# Exploring a nanobody interface with a DUF721 protein

Our target is a DUF721 domain-containing protein from Actinomycetota.

Target sequence: MTPWQPDPPPDPGPRRLDESLDRLARGIGGPSATALGGVFTRWAEVVGEQVAAHATPLSLASGKLVVSVDHPTWATELRYLQSVVLGRLDEAVGQGVVRSLEVRVRPR

Starting nanobody, numbered sequentially along the chain: DVQLQASGGGSVQAGGSLRLSCVASQNLVIADLMGWYRQVPGSQRERVALIMGDMKKDAGSVEGRFTISRDNAKNSIYLQMNNLKPEDSAVYYCRAFGSGEYWGQGTQVTVSS

Folding the sequences together gives this model.
Amino acid sequence: MTPWQPDPPPDPGPRRLDESLDRLARGIGGPSATALGGVFTRWAEVVGEQVAAHATPLSLASGKLVVSVDHPTWATELRYLQSVVLGRLDEAVGQGVVRSLEVRVRPR
Amino acid sequence: DVQLQASGGGSVQAGGSLRLSCVASQNLVIADLMGWYRQVPGSQRERVALIMGDMKKDAGSVEGRFTISRDNAKNSIYLQMNNLKPEDSAVYYCRAFGSGEYWGQGTQVTVSS
């Protein structure tokens, strides 16, 4: 008989959760959790620091990325640039991981 | 106060080129939105090109003939306009979005057949 290990750490890290979601996503045919997480962790790399200072990704589900902006003008112009943003996301995390962009203005 | 000074307009023959310049009186934050717009009398201003950080897009109406660019060292944006058509005749305005919204005074572009 082999003694069992002590309890795991109380706070699972983002990498551990990401790996679990990645296995589930692959099992149902959707994008990997690593690709999905890459949208959030690499956001500033994808859109640039200047844009990331005004625009924050909130959620990604069913290919729809929801982004919050701090001013209505940023919302209007980011929607205009949607195709450019989606093209960069395709390059960074894979084709079709993000298929549409929904822009919301943060409440004042 | 940020002031925008647009220049480079003038009269050209169809098929010609012009380069518009827009210089800011103060350093514009690199993350600011900037763009070029144009207006024909009796119409609303229309977007011609936008630059947001290093992402840029020109309007479909210009059919790929116009290119926006930025030079942060000179606090400037530019609009390179190639293969100009009479339909491109308008007053061209630059716009900056930052802590506030700023417009240049406009520069006239006239394209003759």
């Amino acid at each position: 008989m082999t003694p069992w290990q002590p309890d795991p750490p109380p706070d699972p890290g983002p990498r551990r959760l990401d790996e679990s979601l990645d296995r589930l996503a692959r099992g149902i045919g959707g994008p990997s959790a690593t690709a999905l997480g890459g949208v959030f962790t690499r956001w500033a790399e994808v859109v640039g620091e200047q844009v990331a200072a005004h625009a924050t990704p909130l959620s990604l589900a069913s290919g729809k990325l929801v982004v919050s902006v701090d001013h209505p003008t940023w919302a209007t112009e980011l929607r205009y640039l949607q195709s450019v943003v989606l093209g960069r996301l395709d390059e960074a995390v894979g084709q079709g991981v993000v298929r549409s962009l929904e822009v919301r203005v943060r409440p004042r | 106060d940020v002031q925008l000074q647009a220049s480079g307009g003038g009269s050209v023959q169809a098929g010609g080129s012009l380069r518009l310049s827009c210089v800011a009186s103060q350093n514009l934050v690199i993350a600011d939105l900037m763009g070029w717009y144009r207006q024909v009398p009796g119409s609303q201003r229309e977007r011609v090109a936008l630059i947001m950080g290093d992402m840029k897009k020109d309007a479909g109406s210009v059919e790929g003939r116009f290119t926006i660019s930025r030079d942060n060292a000179k606090n400037s944006i530019y609009l390179q306009m190639n293969n100009l058509k009479p339909e491109d005749s308008a007053v061209y305005y630059c716009r900056a979005f930052g802590s506030g919204e700023y417009w240049g005074q406009g520069t006239q572009v006239t394209v003759s057949s």

Every structure and every effect on binding that we discuss is computed rather than measured.

## Around target E77 and Y80

The first variant, D32E with R95S, is predicted to reduce affinity compared with the starting design, our initial reference. In CDR1, D32 only grazes target W74, while the longer glutamate rests against target Q50. In CDR3, R95 forms a salt bridge with target E77, and serine makes no lasting contact. The lost charge pair is the likely cost, although the changes come together.

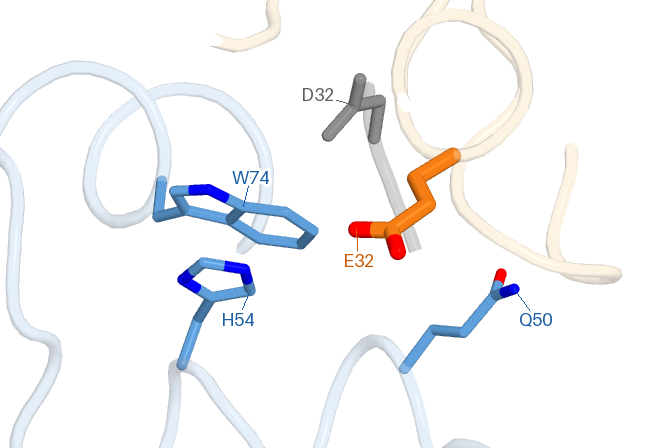
D32E beside target Q50, H54 and W74, with the old side chain in gray, the new one in orange and target residues in blue. Throughout, dashed lines are the polar contacts of just the one model drawn; the discussion ignores those that don't recur across predictions.

We would expect L50K to bind more weakly than the reference. This CDR2 leucine lies against target E77, Y80 and L81. Lysine gains a salt bridge with E77 but lets go of L81, and binder A59 loses its backbone hydrogen bond to Y80. Apparently the new charge pair does not repay the loss of nonpolar packing.

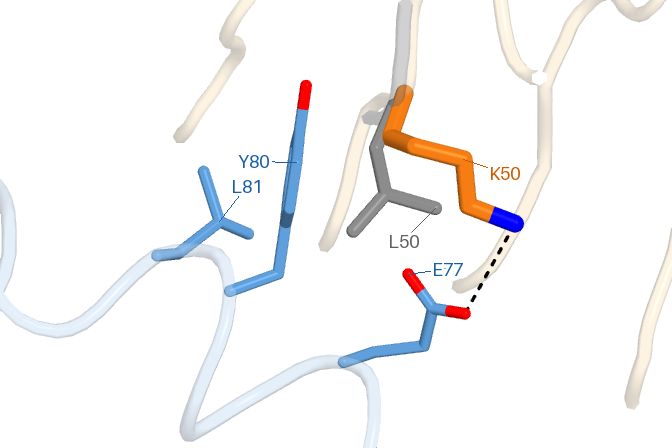
L50K with target E77, Y80 and L81.

With A59L, also in CDR2, engagement with the target likely fades. Alanine and leucine make the same hydrogen bond to target Y80 through their backbone, so the contacts do not explain the decline.

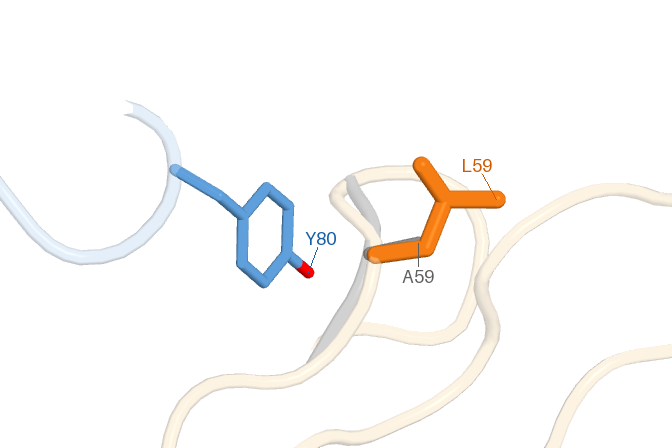
A59L next to target Y80.

Next come K56I and D58L in CDR2, and this variant is modelled to bind more strongly. Position 56 only skims target L81 and V84, before and after. Binder positions 58 and 59 give up their backbone hydrogen bonds to target Y80, while binder M55 reaches target V47. Shedding charges beside a nonpolar surface may help, though we cannot credit either change alone. Both go forward in the new reference.

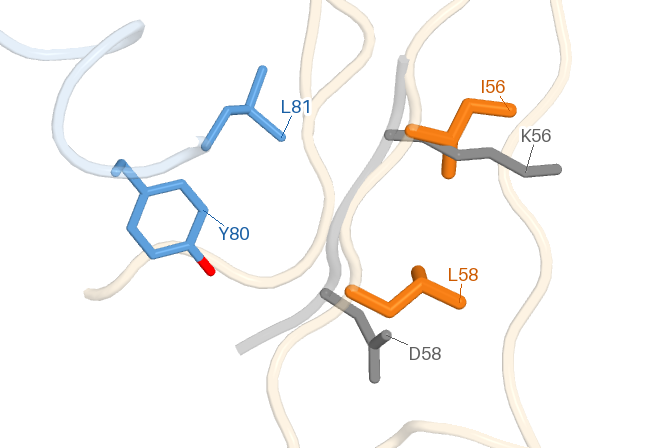
K56I and D58L with target Y80 and L81.

## CDR2 and its neighbors along the target helices

Combining D54W with K57F is predicted to hurt binding badly. In the reference, binder D54 forms a salt bridge with target R88, and binder K57 lies along target Y80 and L81, hydrogen bonding to the Y80 backbone. The aromatic replacements are poorly suited to those polar roles. However, the variant cannot be placed reliably on the target, so its contacts are unknown.

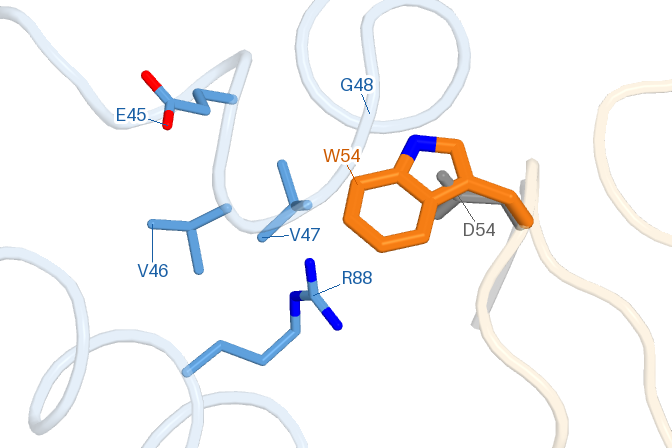
D54W with target E45, V46, V47, G48 and R88.

K57G with F97H is predicted to lower affinity. Glycine removes the lysine's hydrogen bond and most of its packing. In CDR3, F97 sits against target H71, T73 and W74, whereas histidine keeps only T73. Binder L58 and A59 recover backbone hydrogen bonds to target Y80, but binder M55 leaves target V47. Thinner packing at either changed site could be responsible.

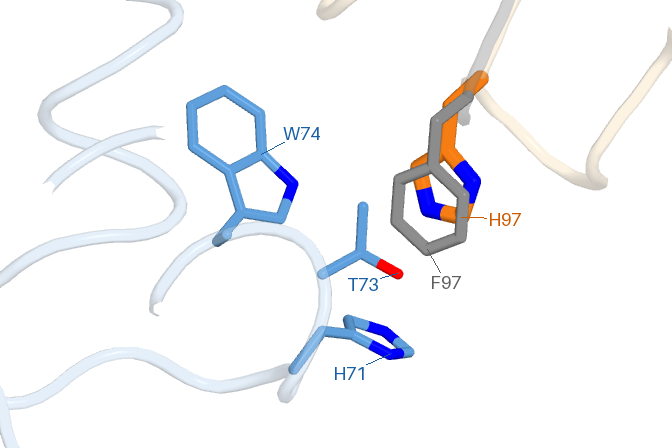
F97H with target H71, T73 and W74.

We would expect G53R with F97Y to bind about as tightly as the reference. The nanobody shifts its pose. Where G53 merely brushes target Q50 and V51, arginine meets target V47 and G48 and hydrogen bonds to the target E45 backbone. The tyrosine trades target H71 for packing and a hydrogen bond with target E77. Binder D32 finds new hydrogen bonds, but it and binder M52 leave target W74. Gains and losses seem to cancel, and we keep the reference.

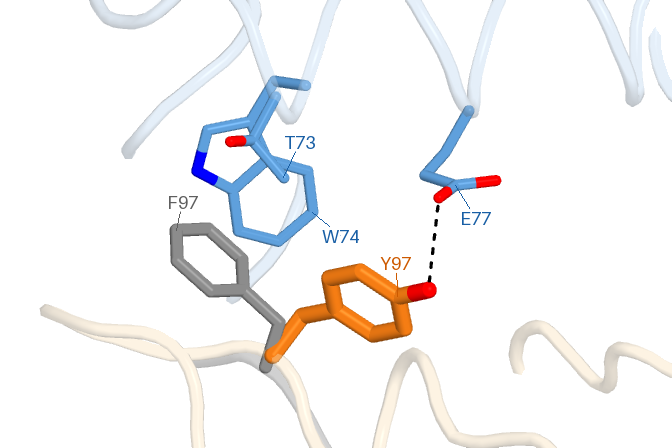
F97Y with target T73, W74 and E77, the old binder overlaid on the new pose.

With D32L and L58E, engagement likely intensifies. In the reference, D32 touches target Q50 and W74. Leucine keeps those and adds target V51, plausibly a better match than a carboxylate for a valine and a tryptophan. Position 58 stays at the fringe of target Y80, while binder A59 regains its backbone hydrogen bond there. Either change may contribute, and the pair becomes part of the reference.

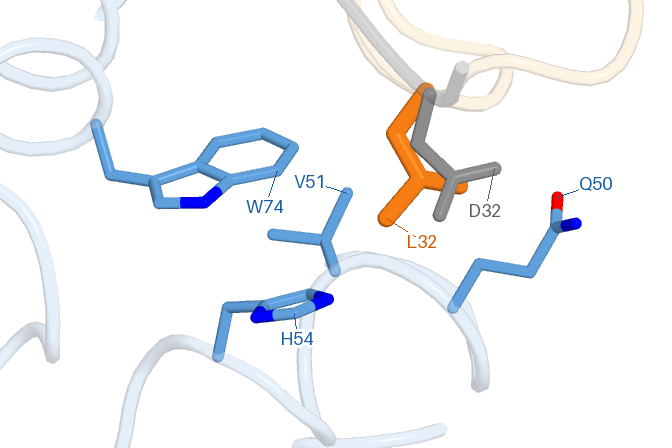
D32L with target Q50, V51, H54 and W74.

Now take K57F alone, which is computed to bind more weakly than this reference. Phenylalanine still covers target Y80 and L81, but its ring cannot donate lysine's hydrogen bond to the Y80 backbone. Binder L50 also loses its hold on Y80 and L81, and binder A59 its hydrogen bond, although framework R47 gains one to Y80. This suggests that lysine's polar tip helps seat the surrounding loop.

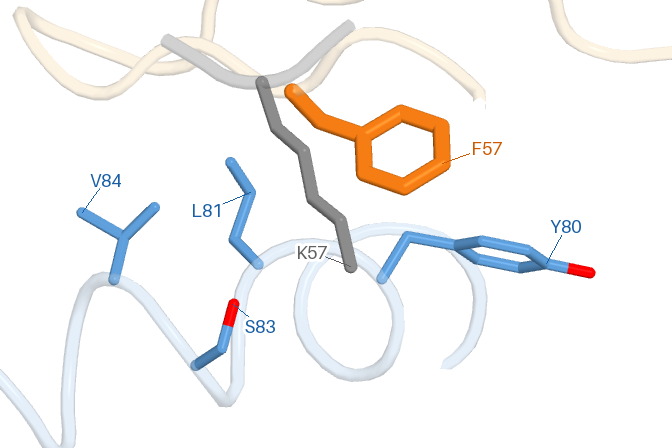
K57F with target Y80, L81, S83 and V84.

Pairing L50K with M52Y is predicted to damage binding severely. Binder M52 normally nestles among target V51, W74, E77, L78 and L81, next to the patch that binder L50 covers. No dependable complex emerges for this variant. A rigid tyrosine may fit poorly where flexible methionine adapts, but L50K is already unfavorable alone in the starting design, so we cannot divide the blame.

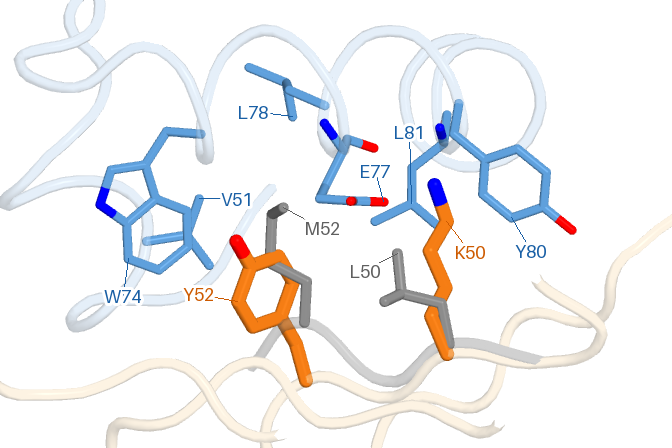
M52Y and L50K overlaid on the earlier design's pose, with target V51, W74, E77, L78, Y80 and L81.

## CDR1 and CDR3 around target W74

L32R with R95N is predicted to reduce affinity sharply. Arginine at 32 keeps target Q50 and W74 but loses V51, which binder M55 also releases. Asparagine at 95 has no stable partner, so that salt bridge to target E77 disappears. Both the nonpolar packing and the charge pair could matter here.

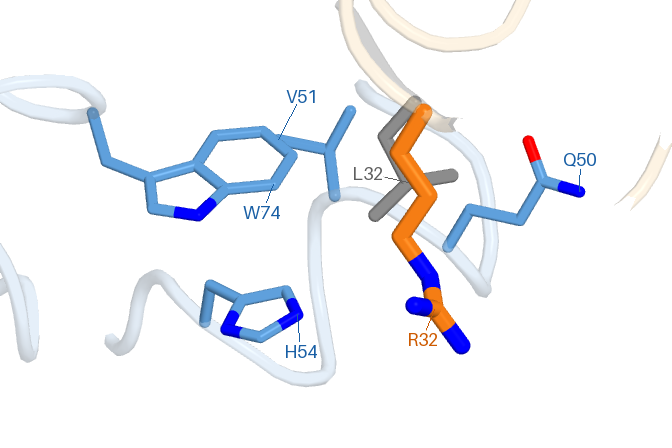
L32R with target Q50, V51, H54 and W74.

We would expect F97K to bind more tightly than the reference. Lysine lies against the same target residues as phenylalanine: H71, T73 and W74. Elsewhere, binder L32 gains target H54, and binder M52 loses target L78. Lysine's hydrocarbon stem can pack against rings while its charged tip stays in water, which may suit this site, but the contacts give no clear explanation. We carry F97K into the reference.

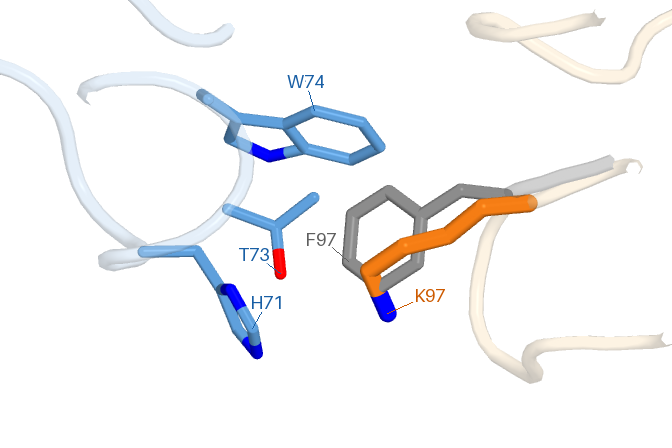
F97K with target H71, T73 and W74.

With L32P and K97R, engagement likely weakens. Proline retains target Q50 and W74 but lacks leucine's contact with V51 and H54. Arginine keeps target H71 and T73 while losing W74, so preserving the charge does not preserve the fit. Binder M55 also trades target V51 for R88. Reduced packing in either changed loop is a reasonable explanation.

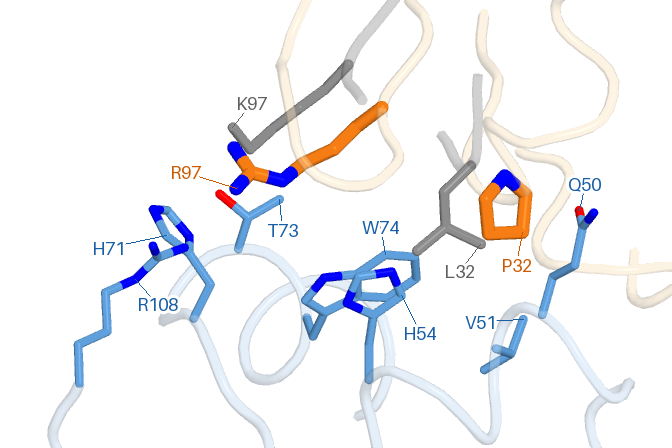
L32P and K97R with target Q50, V51, H54, H71, T73 and W74.

## From target R88 across to E77

The variant carrying A31G and D54Y is modelled to bind far more weakly. Binder D54 holds target R88 through a salt bridge and a backbone hydrogen bond, whereas tyrosine only brushes target E45. Position 31 in CDR1 has marginal contact either way. The pose shifts, and binder L32 comes away from target V51, H54 and W74. The aspartate may help fix the nanobody's orientation, though added flexibility from glycine could also contribute.

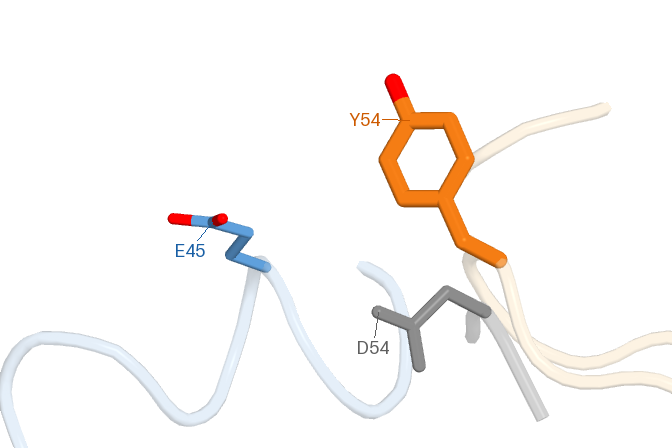
D54Y with target E45, the old binder overlaid on the new pose.

G53V together with I56V is predicted to hurt binding greatly. In the reference, G53 scarcely meets target Q50 and V51, and I56 scarcely meets target L81 and V84. Such light contacts do not explain the drop, and the variant has no trustworthy pose. Branched valine might strain the loop at 53, but the earlier arginine variant suggests that glycine is not indispensable.

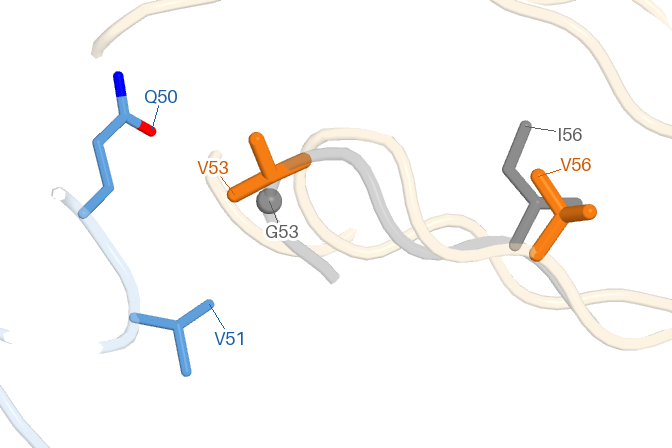
G53V and I56V with target Q50 and V51.

L50F with E58D is predicted to cut affinity substantially. Phenylalanine touches target E77, Y80 and L81 just as leucine does, and position 58 remains peripheral. The visible loss is the hydrogen bond from binder K57 to the target Y80 backbone. Since the starting design has that bond with aspartate at 58, we might suspect the bulkier ring, although it is not tested alone.

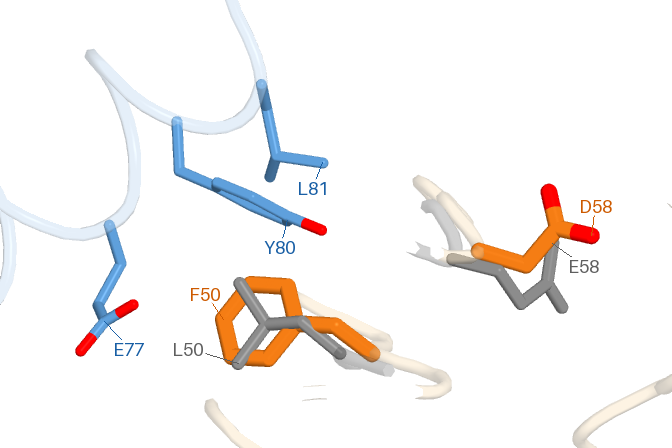
L50F and E58D with target E77, Y80 and L81.

We would expect R95Y with G98T, both in CDR3, to bind much more weakly. Tyrosine gives up the salt bridge to target E77 and only grazes target T73. Position 98 hardly reaches target W74 with either residue. Every replacement of binder R95 so far accompanies a predicted decline, which points to the charge pair, even though each comes with a second change.

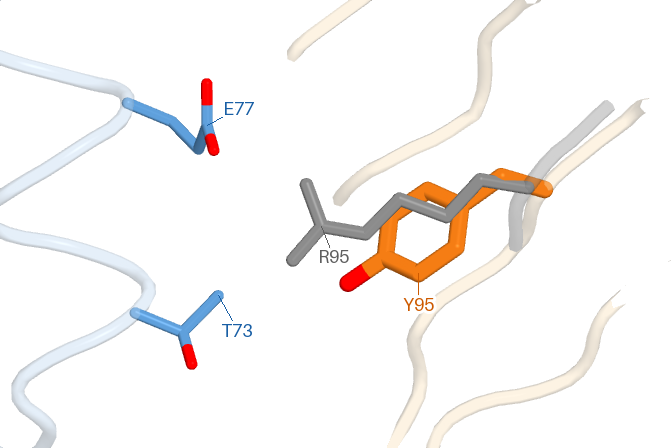
R95Y with target T73 and E77.

With L33N and E58R, engagement likely falls steeply. In CDR1, L33 rests on target W74 and E77. Asparagine gains a hydrogen bond to E77 but abandons W74, while position 58 stays at the edge of target Y80. Binder K97 likewise leaves W74 for a salt bridge with E77, and binder L32 loses target V51 and H54. Again, extra polar bonds to E77 seem a poor exchange for packing, though the charge reversal at 58 may share responsibility.

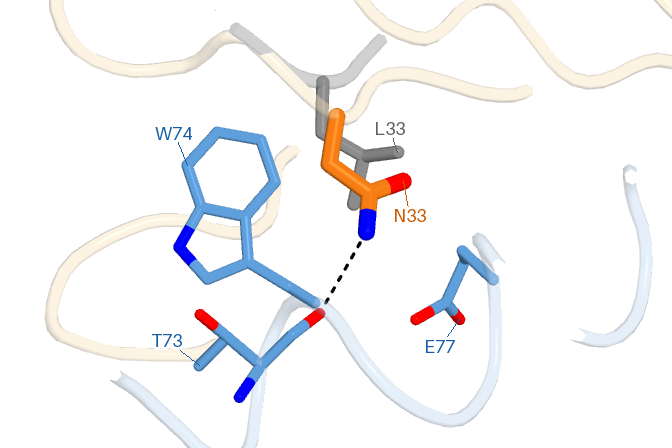
L33N with target T73, W74 and E77.

## The whole interface

The best design overall is the reference established by F97K. It differs from the start by D32L, K56I, D58E and F97K, with position 58 passing through leucine on the way. It is predicted to bind far better than the starting nanobody, and its interface is modelled with confidence.

Final sequence: DVQLQASGGGSVQAGGSLRLSCVASQNLVIALLMGWYRQVPGSQRERVALIMGDMIKEAGSVEGRFTISRDNAKNSIYLQMNNLKPEDSAVYYCRAKGSGEYWGQGTQVTVSS

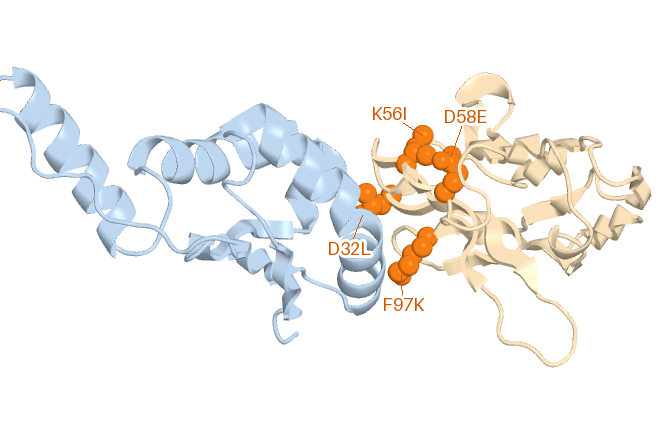
The final complex, with the target in pale blue, the binder in pale orange and side chains that differ from the start as orange spheres.

So what does this target want from a binder? The predictions favor nonpolar, nonaromatic side chains across its helical face. Binder L32 and L33 cover target W74, with L32 extending to V51 and H54. Binder L50 and M52 share target E77 and L81, and binder M55 lies along target V47, V51, L81, V84 and V85.

Around that core, the predictions favor well-placed charges: binder R47 and R95 against target E77, binder D54 against target R88, and binder K57 reaching the target Y80 backbone. At binder position 97, lysine is preferred over phenylalanine beside target H71, T73 and W74. Binder positions 56 and 58 make little contact, and their individual preferences remain unresolved.

The clearest things to avoid in the binder, each predicted to weaken binding on its own, are lysine at 50, phenylalanine at 57 and leucine at 59. Paired changes also caution against aromatic rings at 50, 52 or 54, valine at 53, and replacing R95. Finally, the predictions favor keeping the packing on target V51, W74 and L81 over trading it for another polar bond to E77.